# Designing a minibinder for a terpene synthase domain

The target is a terpene synthase metal-binding domain-containing protein from malvids.

Target sequence: MGGFVPSMEEYLGNGAVSIALHTIVLPASYLLNPSLADYKIRAGEYQTVTKLAMLIPRLLNDIQSYQKEEQEGKLNYVLLYMKENPGTDIQDSTAYVREIIYKNWGEFLQHVLMDGLAEELPKSCKFLHLSCVKVFQMFFHSSNRYDSNTDMLQDIQKAIYIPLNIRSN

Starting binder: MEELLDKMGPFMQPALLGALLELRKEFVQRYMEEGSYSDEEIQEKAQEKLEEFLEIIEKIVDAMNEAANN

Predicted complex (target, then binder):
């Protein structure tokens, strides 16, 4: 059966990534200086930075997880692209998705580093989004930089409990 | 800490690490700018703020998991 390929906005609105970002980033942004509480938040409308921070990790995950997500009946953009574009194979689809990721990284960095009319978030909040997306990139990269859950747990524990070398900052 | 991570999905853990890294920089900078603390005190105060943030996150995760069961 020819499938439905949701718009980019529809795809973002139904994902676990958006829940993760709202659950983590929103409380964190209220602890920054200036706090997000000092700015108006428009309910129901994502800022461009936030949209891109949700999209990039979702697509990175989709490249690594399409076999599992197919078996679970979940939406996965790599699989949807193949179904909507007959004659493409998995290598074609993952290459296409990697190109989308690359373009969106460029746009994301522009919005984080440059002031613009589309940017209503504080700079500190933009850097919070950047920090999160950079960790997603490292975690979901095809390399074995994060060999196990043990490495993630250790990095989180270091971030909380082990004093940083102040010289390094 | 391991128990909290086990409650989280695969997207929350990297997001949590990214937020902790940025918040730690924020809290250390804030206490350094106040100028009244030794390096050890700065690190302890930053850790306390990060632990407060983690308590908030745990409450949210618990609430989300309760809603998913209903």
């Amino acid at each position: 059966m020819g499938g439905f390929v949701p718009s980019m906005e529809e795809y973002l609105g139904n994902g676990a990534v958006s829940i993760a970002l709202h659950t983590i980033v929103l409380p964190a942004s209220y602890l920054l200086n200036p706090s997000l509480a000092d700015y108006k938040i428009r309910a129901g409308e994502y800022q461009t930075v936030t949209k891109l921070a949700m999209l990039i990790p979702r697509l990175l995950n989709d490249i690594q997880s399409y076999q599992k997500e197919e078996q679970e009946g979940k939406l996965n953009y790599v699989l949807l692209y193949m179904k909507e574009n007959p004659g493409t194979d998995i290598q074609d689809s993952t290459a296409y998705v990697r190109e989308i990721i690359y373009k969106n990284w460029g746009e994301f960095l522009q919005h984080v580093l440059m002031d613009g009319l589309a940017e209503e978030l504080p700079k500190s909040c933009k850097f919070l989004h950047l920090s999160c997306v950079k960790v997603f990139q490292m975690f979901f990269h095809s390399s074995n930089r994060y060999d196990s859950n043990t490495d993630m747990l250790q990095d989180i524990q270091k971030a909380i409990y082990i004093p940083l070398n102040i010289r390094s900052n | 800490m391991e128990e909290l991570l086990d409650k989280m999905g695969p997207f929350m853990q990297p997001a949590l690490l990214g937020a902790l890294l940025e918040l730690r920089k924020e809290f250390v900078q804030r206490y350094m700018e106040e100028g009244s603390y030794s390096d050890e005190e700065i690190q302890e105060k930053a850790q306390e703020k990060l632990e407060e943030f983690l308590e908030i996150i745990e409450k949210i995760v618990d609430a989300m998991n309760e809603a998913a069961n209903n």

Nothing here was measured: all structures and effects on binding are computed predictions.

## The long second helix and its neighbours

What happens with the binder mutations P10V+Q13N, around the start of helix 2?

Prediction: The modelled interaction is essentially unchanged. Loop position 10 has no steady target contact as proline or valine, and the shorter amide at 13 still reaches target M152. The starting design remains the incumbent, the best so far and the basis for the next candidate.

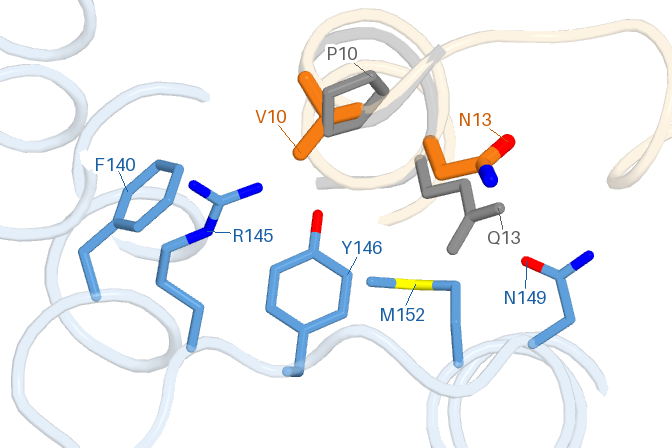
P10V+Q13N near target F140, N149 and M152, with old side chains gray, new ones orange and target residues blue. The close-ups each come from a single predicted structure, whose polar contacts are dashed; some don't hold up in repeat predictions, and the text doesn't count them.

What does F53T do in helix 3?

Prediction: It is predicted to weaken binding and is dropped. Phenylalanine spans target P27, A28 and L31, whereas threonine reaches only L31, which binder F27 stops touching. A small, polar residue probably covers this nonpolar patch too poorly.

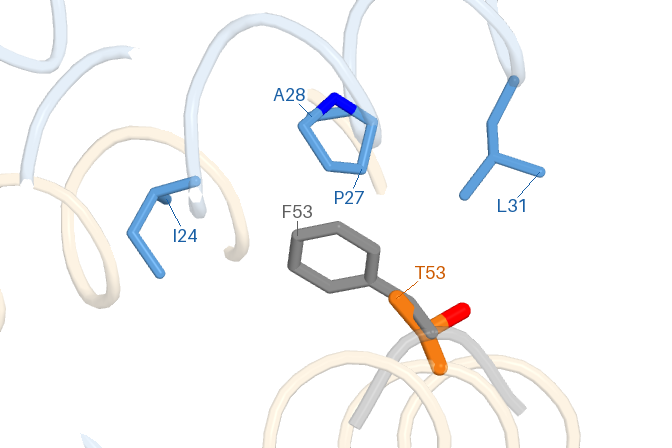
F53T beside target I24, P27, A28 and L31.

How does E22Q, midway along helix 2, fare?

Prediction: This candidate is predicted to bind more tightly and becomes the incumbent. Glutamine keeps glutamate's contacts with target F127 and L128 and adds S131, although binder L23 and E26 lose some contacts. A neutral amide is probably easier than a charge to bury against hydrophobic side chains.

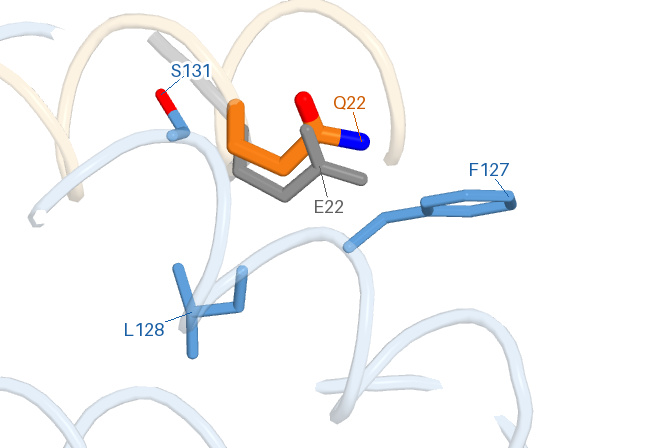
E22Q beside target F127, L128 and S131.

What follows from E2F+F11N, in helices 1 and 2?

Prediction: Expected binding stays level, so neither is kept. Asparagine retains target I19 but gives up N61, F136 and F140. Position 2 moves from target L153 to Q157, I160 and Y161. Aromatic packing gained at one site may offset that lost at the other.

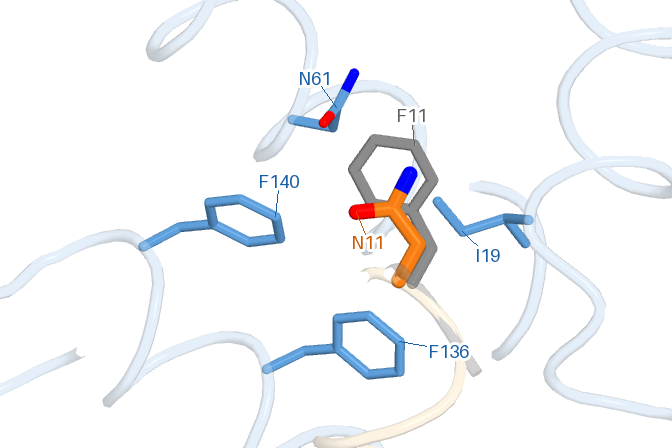
F11N with target I19, N61, F136 and F140.

What if two methionines are replaced, in M12L+M64F?

Prediction: The modelled complex is about as stable, and the incumbent stands. In helix 2, leucine keeps target A20 and I24 and adds T23. In helix 3, phenylalanine rests on target T23 as methionine did. Both swaps preserve nonpolar character, which may be why little changes.

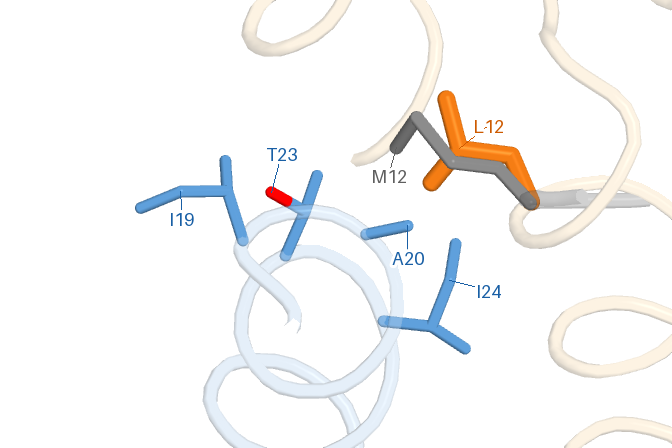
M12L with target I19, A20, T23 and I24.

What is the effect of Q22E+V28I in helix 2?

Prediction: The modelled interaction gets weaker, and the pair is discarded. The restored glutamate touches target L128 and S131 but loses F127, while isoleucine adds target L164 to valine's contact with I166. Given the result for E22Q alone, the returning charge is the likelier cause.

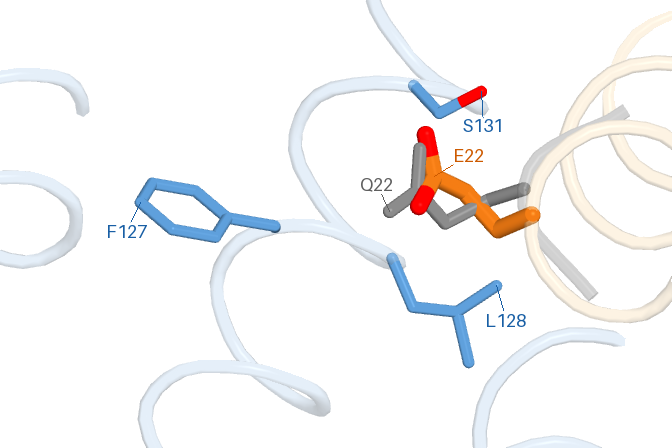
Q22E with target F127, L128 and S131.

How does helix 2 respond to A19I+V28Y?

Prediction: Computed binding hardly moves, so neither is retained. Alanine only grazes the target, while isoleucine nestles against its I24, V25, L128 and C132. Tyrosine keeps target I166 and hydrogen-bonds to the L164 backbone. Binder A15 loses packing, perhaps cancelling these gains.

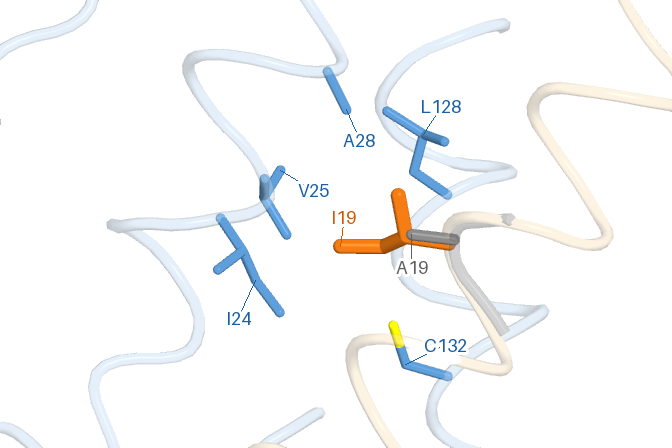
A19I among target I24, V25, A28, L128 and C132.

## Polar side chains near the target's loops

What does Q47R do in helix 3?

Prediction: It is predicted to leave binding much the same and is not adopted. Arginine lies against target Y161 just as glutamine does, so the positive charge brings no evident advantage.

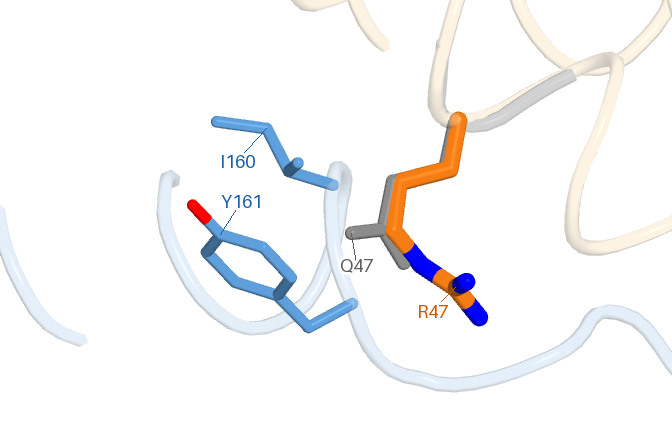
Q47R beside target I160 and Y161.

What about the charge reversal R30E in helix 2?

Prediction: Modelled affinity holds steady, and arginine stays. Its hydrogen bond to the backbone of target L31 gives way to one between glutamate and target N33. This site appears to offer a polar partner for either charge.

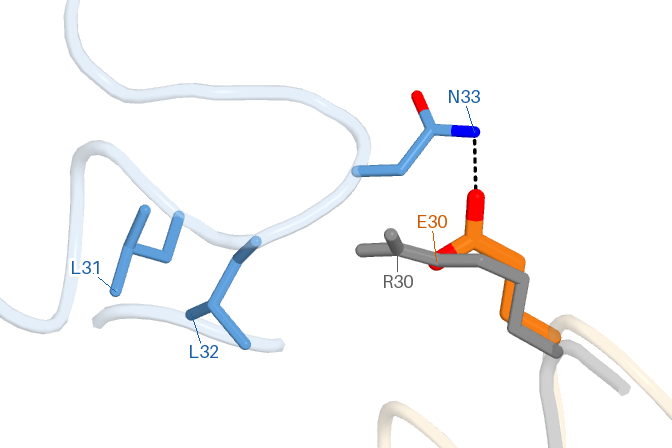
R30E beside target L31, L32 and N33.

How does E26V, one turn earlier, compare?

Prediction: This candidate is expected to bind about as well and is set aside. Both glutamate and valine lean on target L32. Unlike at binder position 22, removing the charge has no apparent benefit.

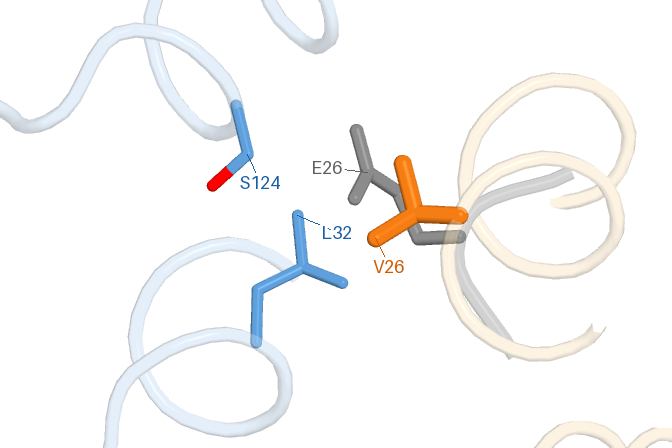
E26V with target L32 and S124.

## Facing the target's helices

What comes of P14I+A19F in helix 2?

Prediction: The pair is predicted to destabilize the complex greatly and is rejected. Isoleucine keeps target F136 and F139 but trades M152 for V135. Phenylalanine presses on target I24, V25, A28, L128 and C132, while binder F11 and A15 lose contacts. The ring may crowd the interface, or proline may be needed to shape the helix's first turn; the two effects cannot be separated.

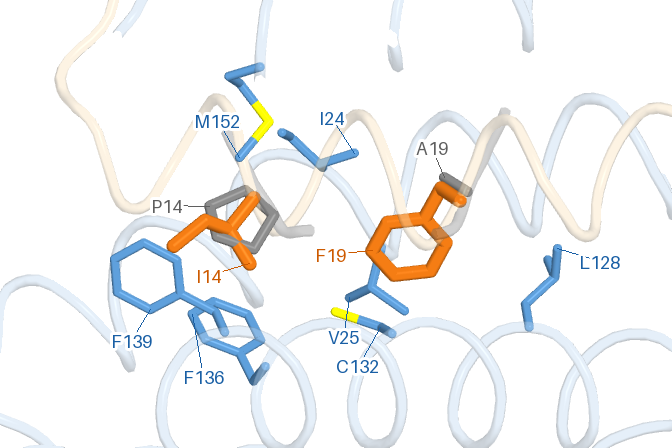
P14I+A19F among target I24, V25, L128, C132, F136, F139 and M152.

And A19L+I57T, in helices 2 and 3?

Prediction: This candidate is predicted to bind more weakly, so the incumbent remains. Leucine reaches the same target residues as phenylalanine at 19, while threonine nearly loses isoleucine's contact with target I24. Crowding at 19, reduced hydrophobic cover at 57, or both could be responsible.

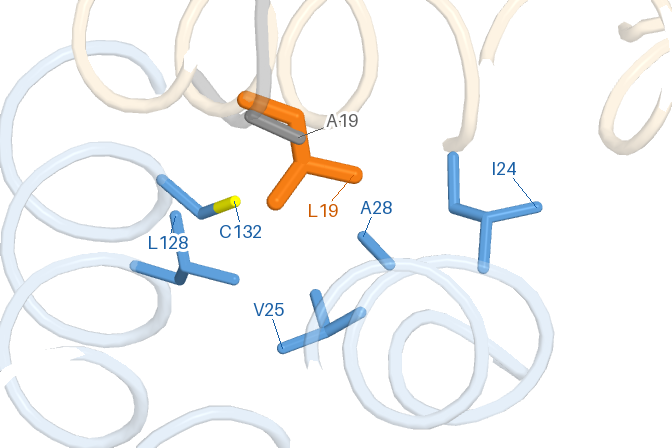
A19L among target I24, V25, A28, L128 and C132.

What changes with L17F+E51D, in the same two helices?

Prediction: The modelled interaction is comparable, and neither is carried forward. Phenylalanine keeps target I156 but exchanges V135, M152 and D155 for F139 and L153, plausibly an even trade in packing. Shortening the acid at 51 removes only a glancing contact with target Y161.

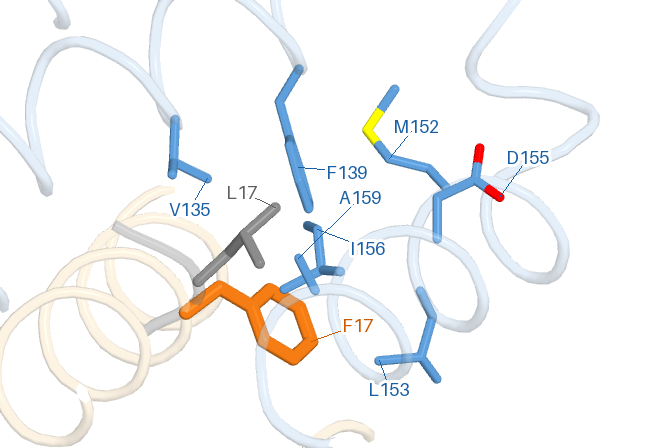
L17F with target V135, F139, M152, L153, D155 and I156.

What if two phenylalanines change, in F27Q+F53Y?

Prediction: The modelled interaction gets weaker, and both phenylalanines stay. Glutamine replaces packing against target L31 with a hydrogen bond to its backbone. Tyrosine keeps target A28 and L31, adds P27 and bonds to the I24 backbone, while binder L23 loses target A28 and L32. The new bonds may not repay the cost of burying polar groups on this greasy surface.

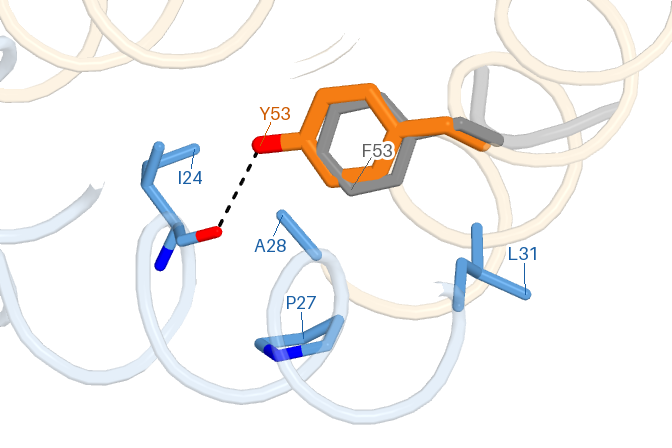
F53Y beside target I24, P27, A28 and L31.

What does F11Y do at the start of helix 2?

Prediction: Expected affinity is similar, so phenylalanine remains. Tyrosine keeps target I19, N61 and F140 and forms a hydrogen bond with N61, but no longer meets F136. The gain and loss may balance.

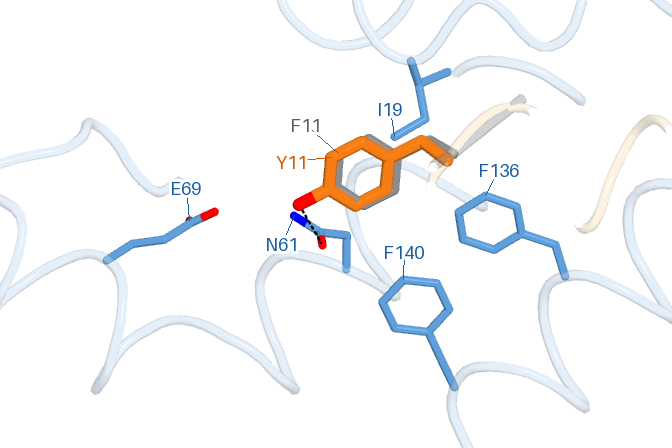
F11Y with target I19, N61, F136 and F140.

How does G18Q+R30L, further along that helix, fare?

Prediction: It is predicted to weaken binding sharply and is discarded. Glycine's backbone hydrogen bond to target S131 disappears as glutamine pushes against target C132 and V135, and binder P14 and L17 lose packing. Leucine cannot make arginine's bond to target L31 and only brushes N33. Since R30E was tolerated, crowding at 18 is a reasonable suspect, though glutamate made a replacement bond and leucine does not.

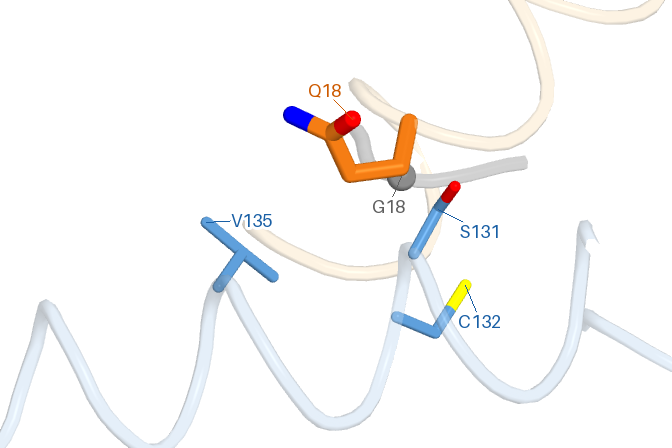
G18Q beside target S131, C132 and V135.

## The two ends of helix 3

What results from Q43N+M64Q?

Prediction: The pair is predicted to stabilize the complex and joins the incumbent. Asparagine preserves glutamine's packing against target P163 and its hydrogen bond to the L164 backbone. At 64, glutamine replaces methionine's packing on target T23 with a hydrogen bond, a natural match for threonine. Binder F11 also trades target I19 for A16, V17 and P57. The new bond may help, but neither mutation was tried alone.

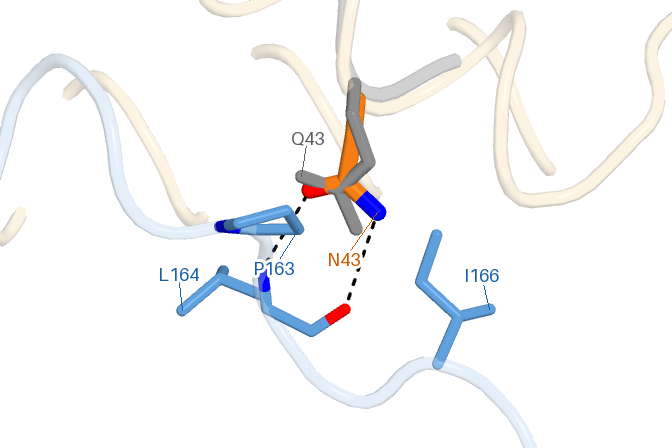
Q43N beside target P163, L164 and I166.

## The whole interface

The best design overall carries E22Q+Q43N+M64Q: MEELLDKMGPFMQPALLGALLQLRKEFVQRYMEEGSYSDEEINEKAQEKLEEFLEIIEKIVDAQNEAANN

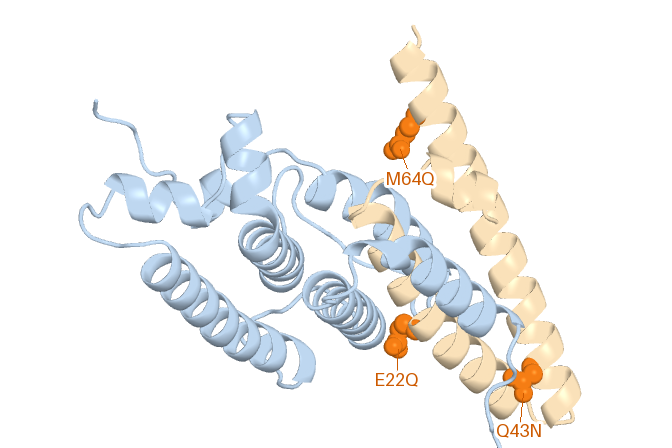
The final complex, with the target pale blue, the binder pale orange and the side chains of E22Q+Q43N+M64Q as orange spheres.

The predictions favor a largely hydrophobic binding face. Binder F11, P14 and L17 cover the surface around target V135, F136, F140 and M152, while binder F27, F53 and I57 cover target I24, P27, A28 and L31. Large nonpolar residues appear to suit the latter patch, since every candidate with polar replacements at 27, 53 or 57 is predicted to bind more weakly.

Among polar residues, the predictions favor neutral glutamine over glutamate at binder position 22, and the pairing of N43 and Q64, which hydrogen-bond to target L164 and T23. Binder positions 11, 26, 30 and 47 each tolerate an alternative without gain.

They also favor keeping binder P14, G18 and a modest side chain at 19, where alanine suffices and isoleucine seems tolerated. This evidence comes from paired mutations, but it argues against adding much bulk opposite target S131 and C132, even when that creates new contacts.